# Reading a nanobody interface on a HicA toxin

Let us begin with a glutamate, a negative charge on a helix with leucine and valine side chains for neighbours. It belongs to our target, a bacterial HicA family toxin from a type II toxin-antitoxin system.

Here is the target: MSPALSSLKPMEVIGVLQKLGFIEMRQSGSHKIFRHSENKRIIPVPIHGHRDIKKGTLHSIIKQSGVTRDEFIALLKR

And here is the starting nanobody: EVQLVESGGGVVQPGGSLRLSCAASGFTLSSNYNYWYRQAAGIERELIAAIWAHGSGLYVDSVKGRFTISRDNSENTMYLQMNSLRAEDTGLYYCATKALGQEGDINEYWGQGTLVTVSS

Here is the predicted structure of the unmutated complex.
Amino acid sequence: MSPALSSLKPMEVIGVLQKLGFIEMRQSGSHKIFRHSENKRIIPVPIHGHRDIKKGTLHSIIKQSGVTRDEFIALLKR
Amino acid sequence: EVQLVESGGGVVQPGGSLRLSCAASGFTLSSNYNYWYRQAAGIERELIAAIWAHGSGLYVDSVKGRFTISRDNSENTMYLQMNSLRAEDTGLYYCATKALGQEGDINEYWGQGTLVTVSS
């Protein structure tokens, strides 16, 4: 069992999404909109300066990305 | 339609090498998440390696430095190069693909497996 994620900065989350094949399409208000280049799944990522992404939002982003929490963590540590 | 076919398994001595192949049809490997799993007798199937877009790879500690996952997009085939094989690497090796749908669905596709036996 891997430890739970506490919080991450937006650039850390964006880095993982890009490794998974997501491309930034545009910014909509306080969110950057990412779309998977092939399957077209969309993930909005909140950007509030350099503040950490809230835990609940991070959980939702990981779920939408389609990988497990452990896989997501592993891509962070590369 | 959607099909994954493993090949390249066999019997090798400890310290030997094998290269496994996973040929995909009915979908494009590079647009999906691709994995190698293995299953030893009496044990749950375990993830050993993954490859994602742009060739980013992940390995579990037990194979790190010995196994290399790769993908040939022009042949729609991924590979697992296994070096310095050990007896504990014996098992049935599966390739798997996780395909993301537009409406939040996730489809998993599995090959039938290819047997690797490392015997002294």

Every structure and binding effect we discuss is computed, and none is measured at the bench. Numbering runs sequentially along each chain, without an antibody scheme. Each step mutates the running best, initially this starting design, which has no reliable placement on the toxin.

## Step 1: S31T, Y33R and G104P

Relative to the running best, S31T, Y33R and G104P make the nanobody a poorer predicted binder. The first two lie in its CDR1 loop and the third in CDR3. Neither design docks convincingly, so contacts offer no explanation.

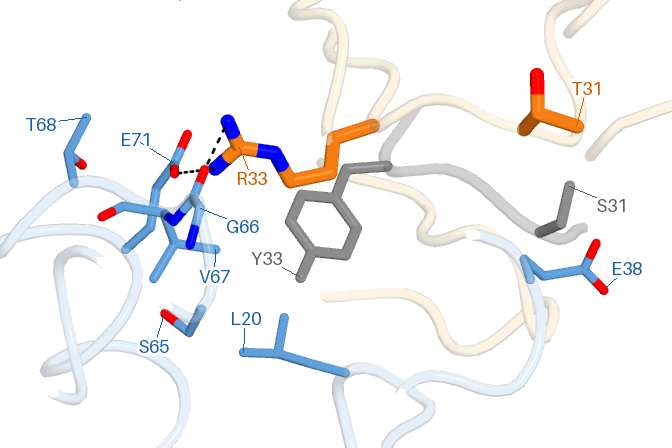
Y33R and S31T near target Leu20, Glu38 and Val67, with old side chains gray, new ones orange and target residues blue. Only one of the repeated predictions is pictured each time, with dashes for its possible hydrogen bonds; some don't hold up in repeat predictions, and the text doesn't count them.

## Step 2: S56I, K98R and L100D

With S56I, K98R and L100D in place, the binder is predicted to underperform the running best. CDR2 gains a hydrophobic side chain, while CDR3 swaps one base for another and gains an acid. Placement stays uncertain, and so does the cause.

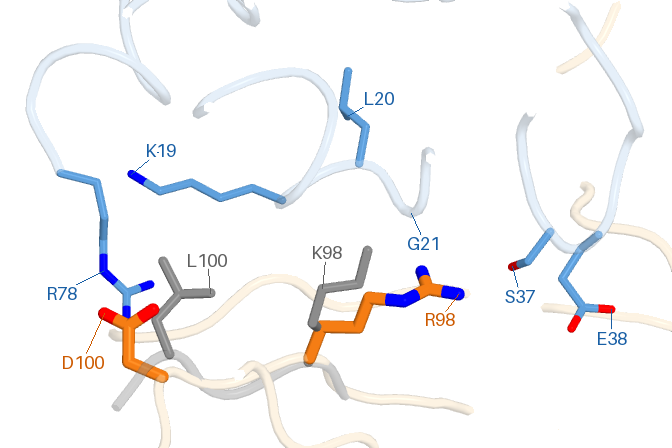
K98R and L100D near target Lys19, Leu20 and Glu38, with the old binder laid onto the new pose.

## Step 3: A53E, K98R and G101N

For A53E, K98R and G101N, the computed verdict is a regression. These CDR2 and CDR3 mutations again give us no trustworthy interface to inspect, and we keep the starting design.

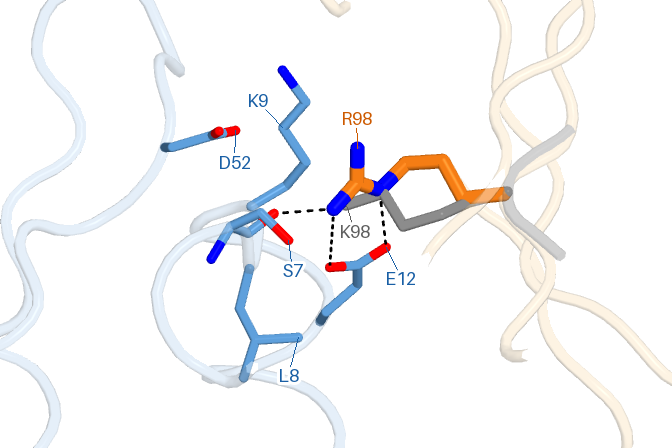
K98R near target Lys9, Glu12 and Asp52, with the old binder laid onto the new pose.

## Step 4: G101Q and Q102P

With G101Q and Q102P, the binder is expected to bind far more avidly, and both carry forward. Now we have a credible complex. In CDR3, Gln101 hydrogen-bonds through its backbone to target Arg41, while Pro102 rests against target Lys40 and shares a backbone hydrogen bond with target Ile42. Losing a glycine and gaining a proline plausibly stiffens the loop into a shape that suits this strand.

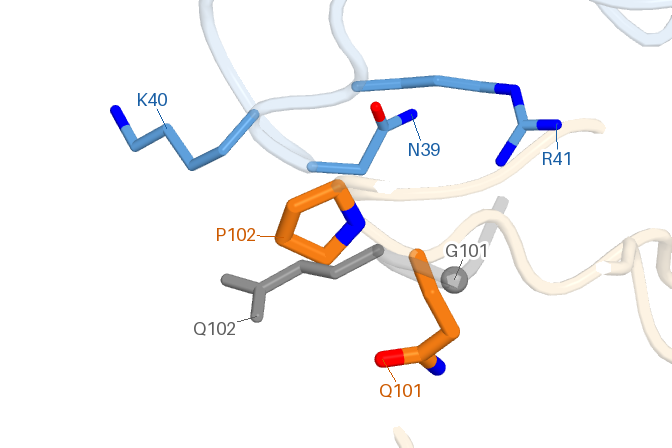
G101Q and Q102P beside target Asn39, Lys40 and Arg41.

## Step 5: W52Y

Predicted binding improves after W52Y, which we keep. In CDR2, the tryptophan lies against target Leu20, Glu71 and Leu75 and hydrogen-bonds to the glutamate. Tyrosine keeps both leucines and the hydrogen bond but no longer presses on Glu71. The smaller ring may fit this mixed patch better, even though binder Pro102 loses its bond to target Ile42.

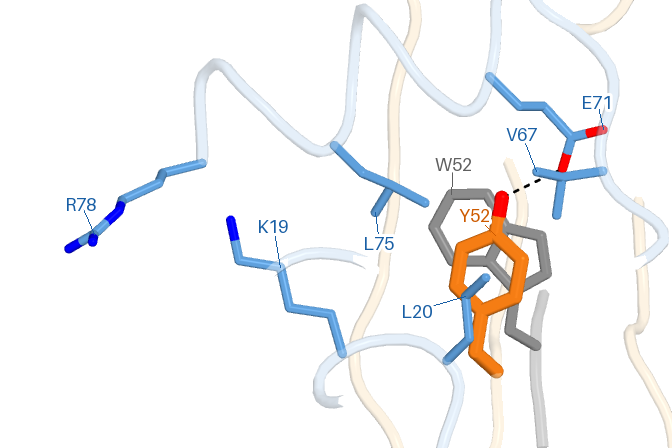
W52Y among target Leu20, Glu71 and Leu75.

## Step 6: S56F

The sequence containing S56F is modelled to bind about as tightly, so the running best stands. Binder Ser56 hydrogen-bonds to the backbone of target Lys19, whereas phenylalanine leans on target Lys19, Leu75 and Arg78. Binder Leu58 also leaves target Glu71. The gains and losses seem to cancel.

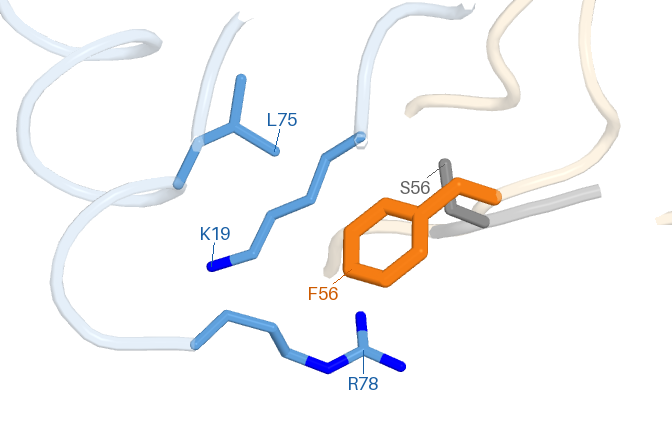
S56F beside target Lys19, Leu75 and Arg78.

## Step 7: S31R, Y33V and P102E

Relative to the running best, S31R, Y33V and P102E make a far poorer predicted binder, with no dependable pose. Consider what is replaced. Binder Ser31 makes a backbone hydrogen bond to target Asn39, and binder Pro102 contacts target Lys40. Binder Tyr33 covers target Leu20, Gly66 and Val67 while bonding to the backbone of target Ser65. Any of these changes could be responsible.

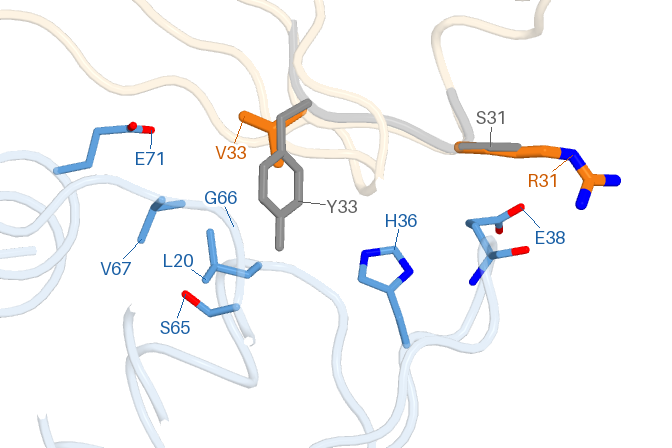
Y33V and S31R near target Leu20, Glu38 and Val67, with the variant laid onto the earlier pose.

## Step 8: S31M and K98S

With S31M and K98S in place, the binder falls far short of the running best in prediction, and its placement becomes unreliable. Binder Lys98 forms a salt bridge with target Glu71, our opening glutamate, and bonds to the backbone of target Gly66. Serine lacks that charge and reach, though the bulkier Met31 in CDR1 could also contribute.

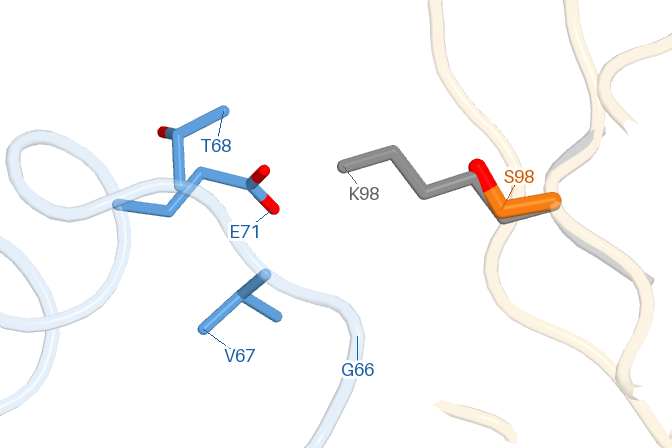
K98S near target Gly66 and Glu71, with the variant laid onto the earlier pose.

## Step 9: S31T, Y33V and Q101R

For S31T, Y33V and Q101R, the computed result is a large regression. The binder again gives up its Tyr33 ring, and also alters the residues whose backbones bond to target Asn39 and Arg41. No credible complex remains, and we cannot divide the blame.

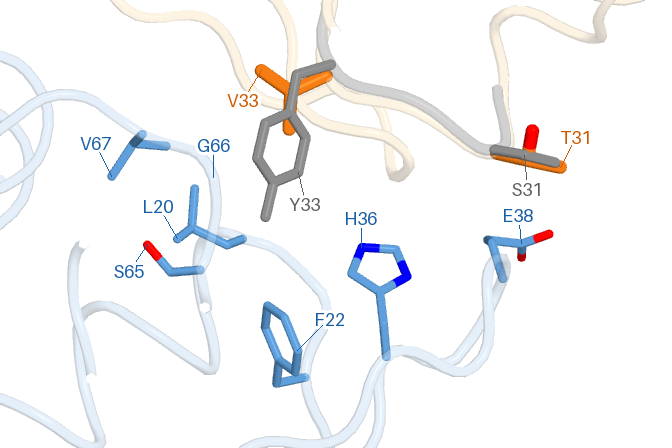
Y33V and S31T near target Leu20, His36 and Val67, with the variant laid onto the earlier pose.

## Step 10: Q101G

With Q101G, the binder is expected to bind less avidly. Glycine keeps the backbone bond to target Arg41, but other contacts shift. Binder Ile106 leaves target Arg41 and Gly66, while binder Asp105 and Leu100 respectively pick them up, and binder Ser31 loses its bond to target Asn39. Glutamine may therefore help by restraining the loop.

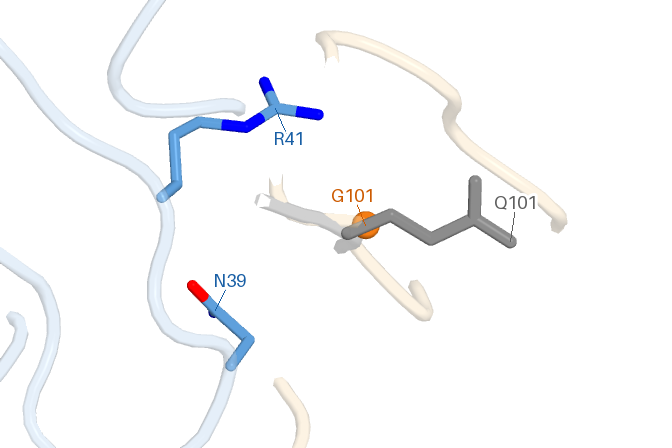
Q101G beside target Asn39 and Arg41.

## Step 11: Y33I

Predicted binding deteriorates sharply after Y33I, and the binder no longer docks reliably. Here the tyrosine is tested alone. Isoleucine is hydrophobic, but it has no flat ring to cover target Leu20, Gly66 and Val67, and no hydroxyl for the backbone of target Ser65. Greasiness alone appears insufficient, which fits both valine variants too.

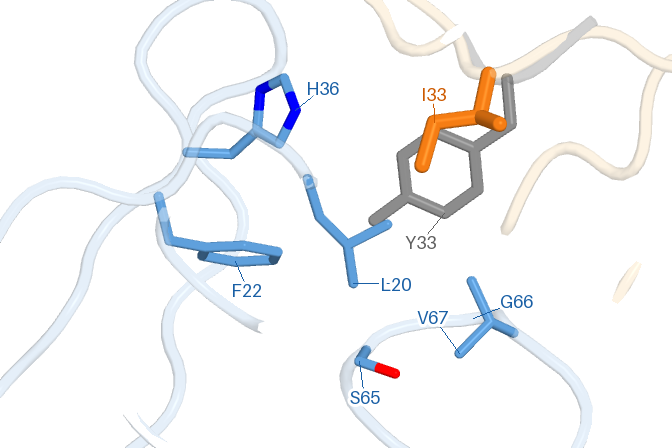
Y33I near target Leu20, Ser65 and Val67, with the variant laid onto the earlier pose.

## Step 12: S31N, L100I and P102L

The sequence containing S31N, L100I and P102L is modelled to bind more loosely. Binder Asn31 only grazes target Glu38 and Asn39, without serine's backbone bond. Both new CDR3 residues keep their predecessors' partners along target Asn39, Lys40 and Arg41, although binder Ile106 leaves Arg41. The lost contacts or the loss of proline's rigidity could explain the decline.

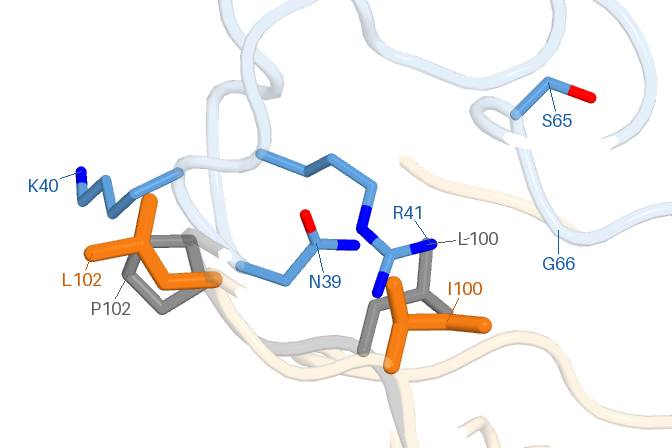
L100I and P102L along target Asn39, Lys40 and Arg41.

## Step 13: H54T and S56F

Relative to the running best, H54T and S56F make an equivalent predicted binder, so we do not adopt them here. Binder His54 merely brushes target Gly21 and Ser37. Threonine instead bonds to the backbone of target Lys19, replacing the bond surrendered as binder Phe56 settles against target Lys19, Leu75 and Arg78. Binder Leu100 loses target Arg41, perhaps offsetting the added packing.

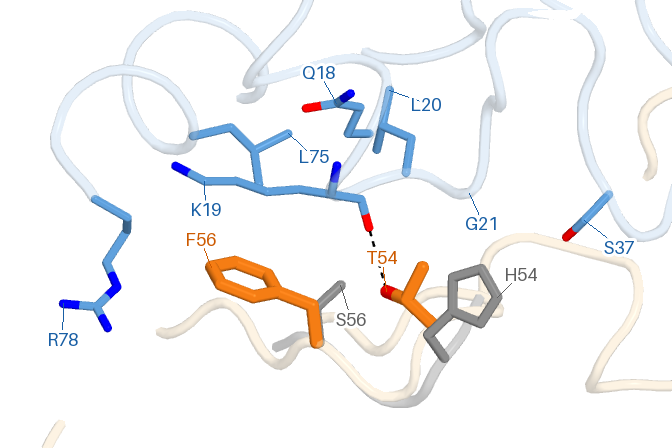
H54T and S56F near target Lys19, Leu75 and Arg78.

## Step 14: K98S

With K98S in place, the binder is predicted to underperform the running best by a wide margin. This mutation alone is enough to lose a dependable pose, suggesting that the lysine's bonds to target Glu71 and Gly66 anchor the interface.

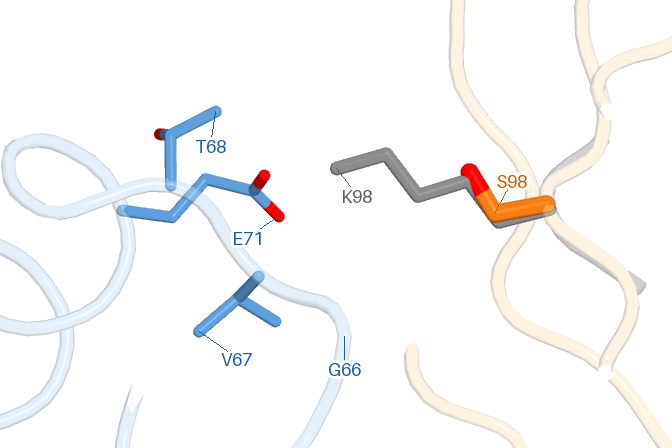
K98S near target Gly66, Thr68 and Glu71, with the variant laid onto the earlier pose.

## Step 15: A53P, H54T and S56F

For A53P, H54T and S56F, the computed verdict is an improvement, and all three carry forward. Binder Ala53 only skims the surface, whereas proline nestles against target His36 and Glu38. Binder Thr54 and Phe56 repeat their step 13 contacts, with threonine now also packing against target Lys19. Binder Ser31 trades target Asn39 for bonding and packing with Glu38, while binder Leu58 and Leu100 lose target Glu71 and Arg41 respectively.

Only A53P separates this design from step 13, so proline earns the credit in this background, probably by filling space and bracing CDR2.

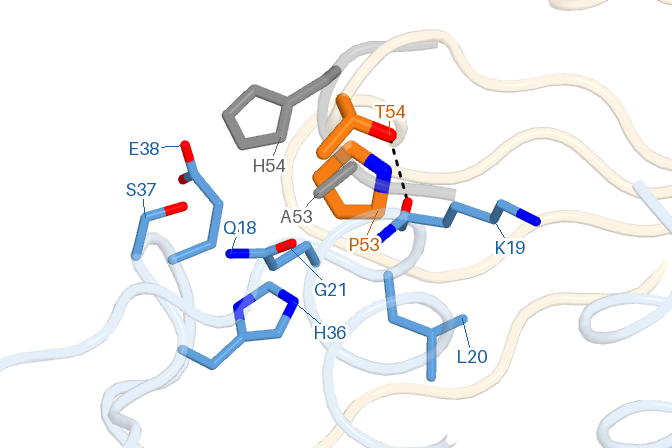
H54T and A53P near target Lys19, His36 and Glu38.

## Step 16: T54M and E103Q

Predicted binding deteriorates greatly after T54M and E103Q, so neither is kept. Binder Met54 touches target Gly21, abandoning threonine's bond and packing with target Lys19, and binder Ser31 stops packing against target Glu38. Binder position 103 only grazes target Arg41 either way, but loses a complementary charge, while binder Ile106 regains that arginine. Either mutation could be costly.

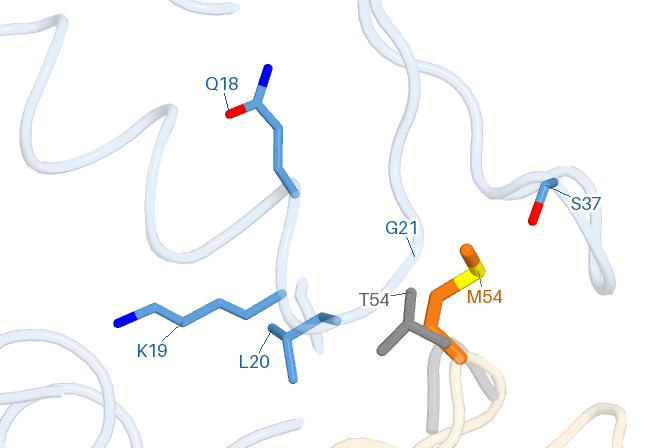
T54M near target Lys19, Gly21 and Ser37.

## What this target wants

The best design comes from step 15. It carries W52Y, A53P, H54T, S56F, G101Q and Q102P, has a confidently modelled interface, and is predicted to bind far better than the start.

Here is its sequence: EVQLVESGGGVVQPGGSLRLSCAASGFTLSSNYNYWYRQAAGIERELIAAIYPTGFGLYVDSVKGRFTISRDNSENTMYLQMNSLRAEDTGLYYCATKALQPEGDINEYWGQGTLVTVSS

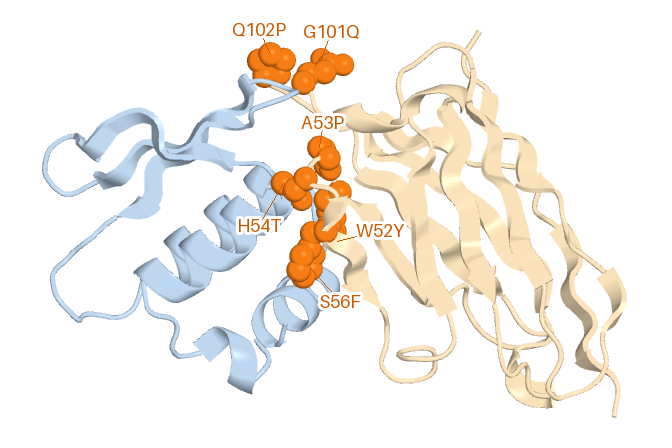
The whole final complex, with the target pale blue, the binder pale orange and side chains that differ from the start as orange spheres.

So what do the predictions favor? Around target Glu71, they favor a long, positive side chain, binder Lys98, with hydrogen bonds from binder Tyr52 and the untested Tyr35. Over target Leu20, Val67 and Leu75, they favor rings that both pack and hydrogen-bond, namely binder Tyr33 and Tyr52.

Along the target strand at Lys40 and Arg41, they favor an apparently restrained CDR3 with Gln101 and Pro102. In CDR2, they favor Pro53 against target His36 and Glu38, accompanied by a small, polar Thr54 and an aromatic Phe56, a pair that brings no clear gain on its own.

In the binder, they argue against serine at 98, an aliphatic replacement at 33 and glycine at 101, and against combining methionine at 54 with glutamine at 103.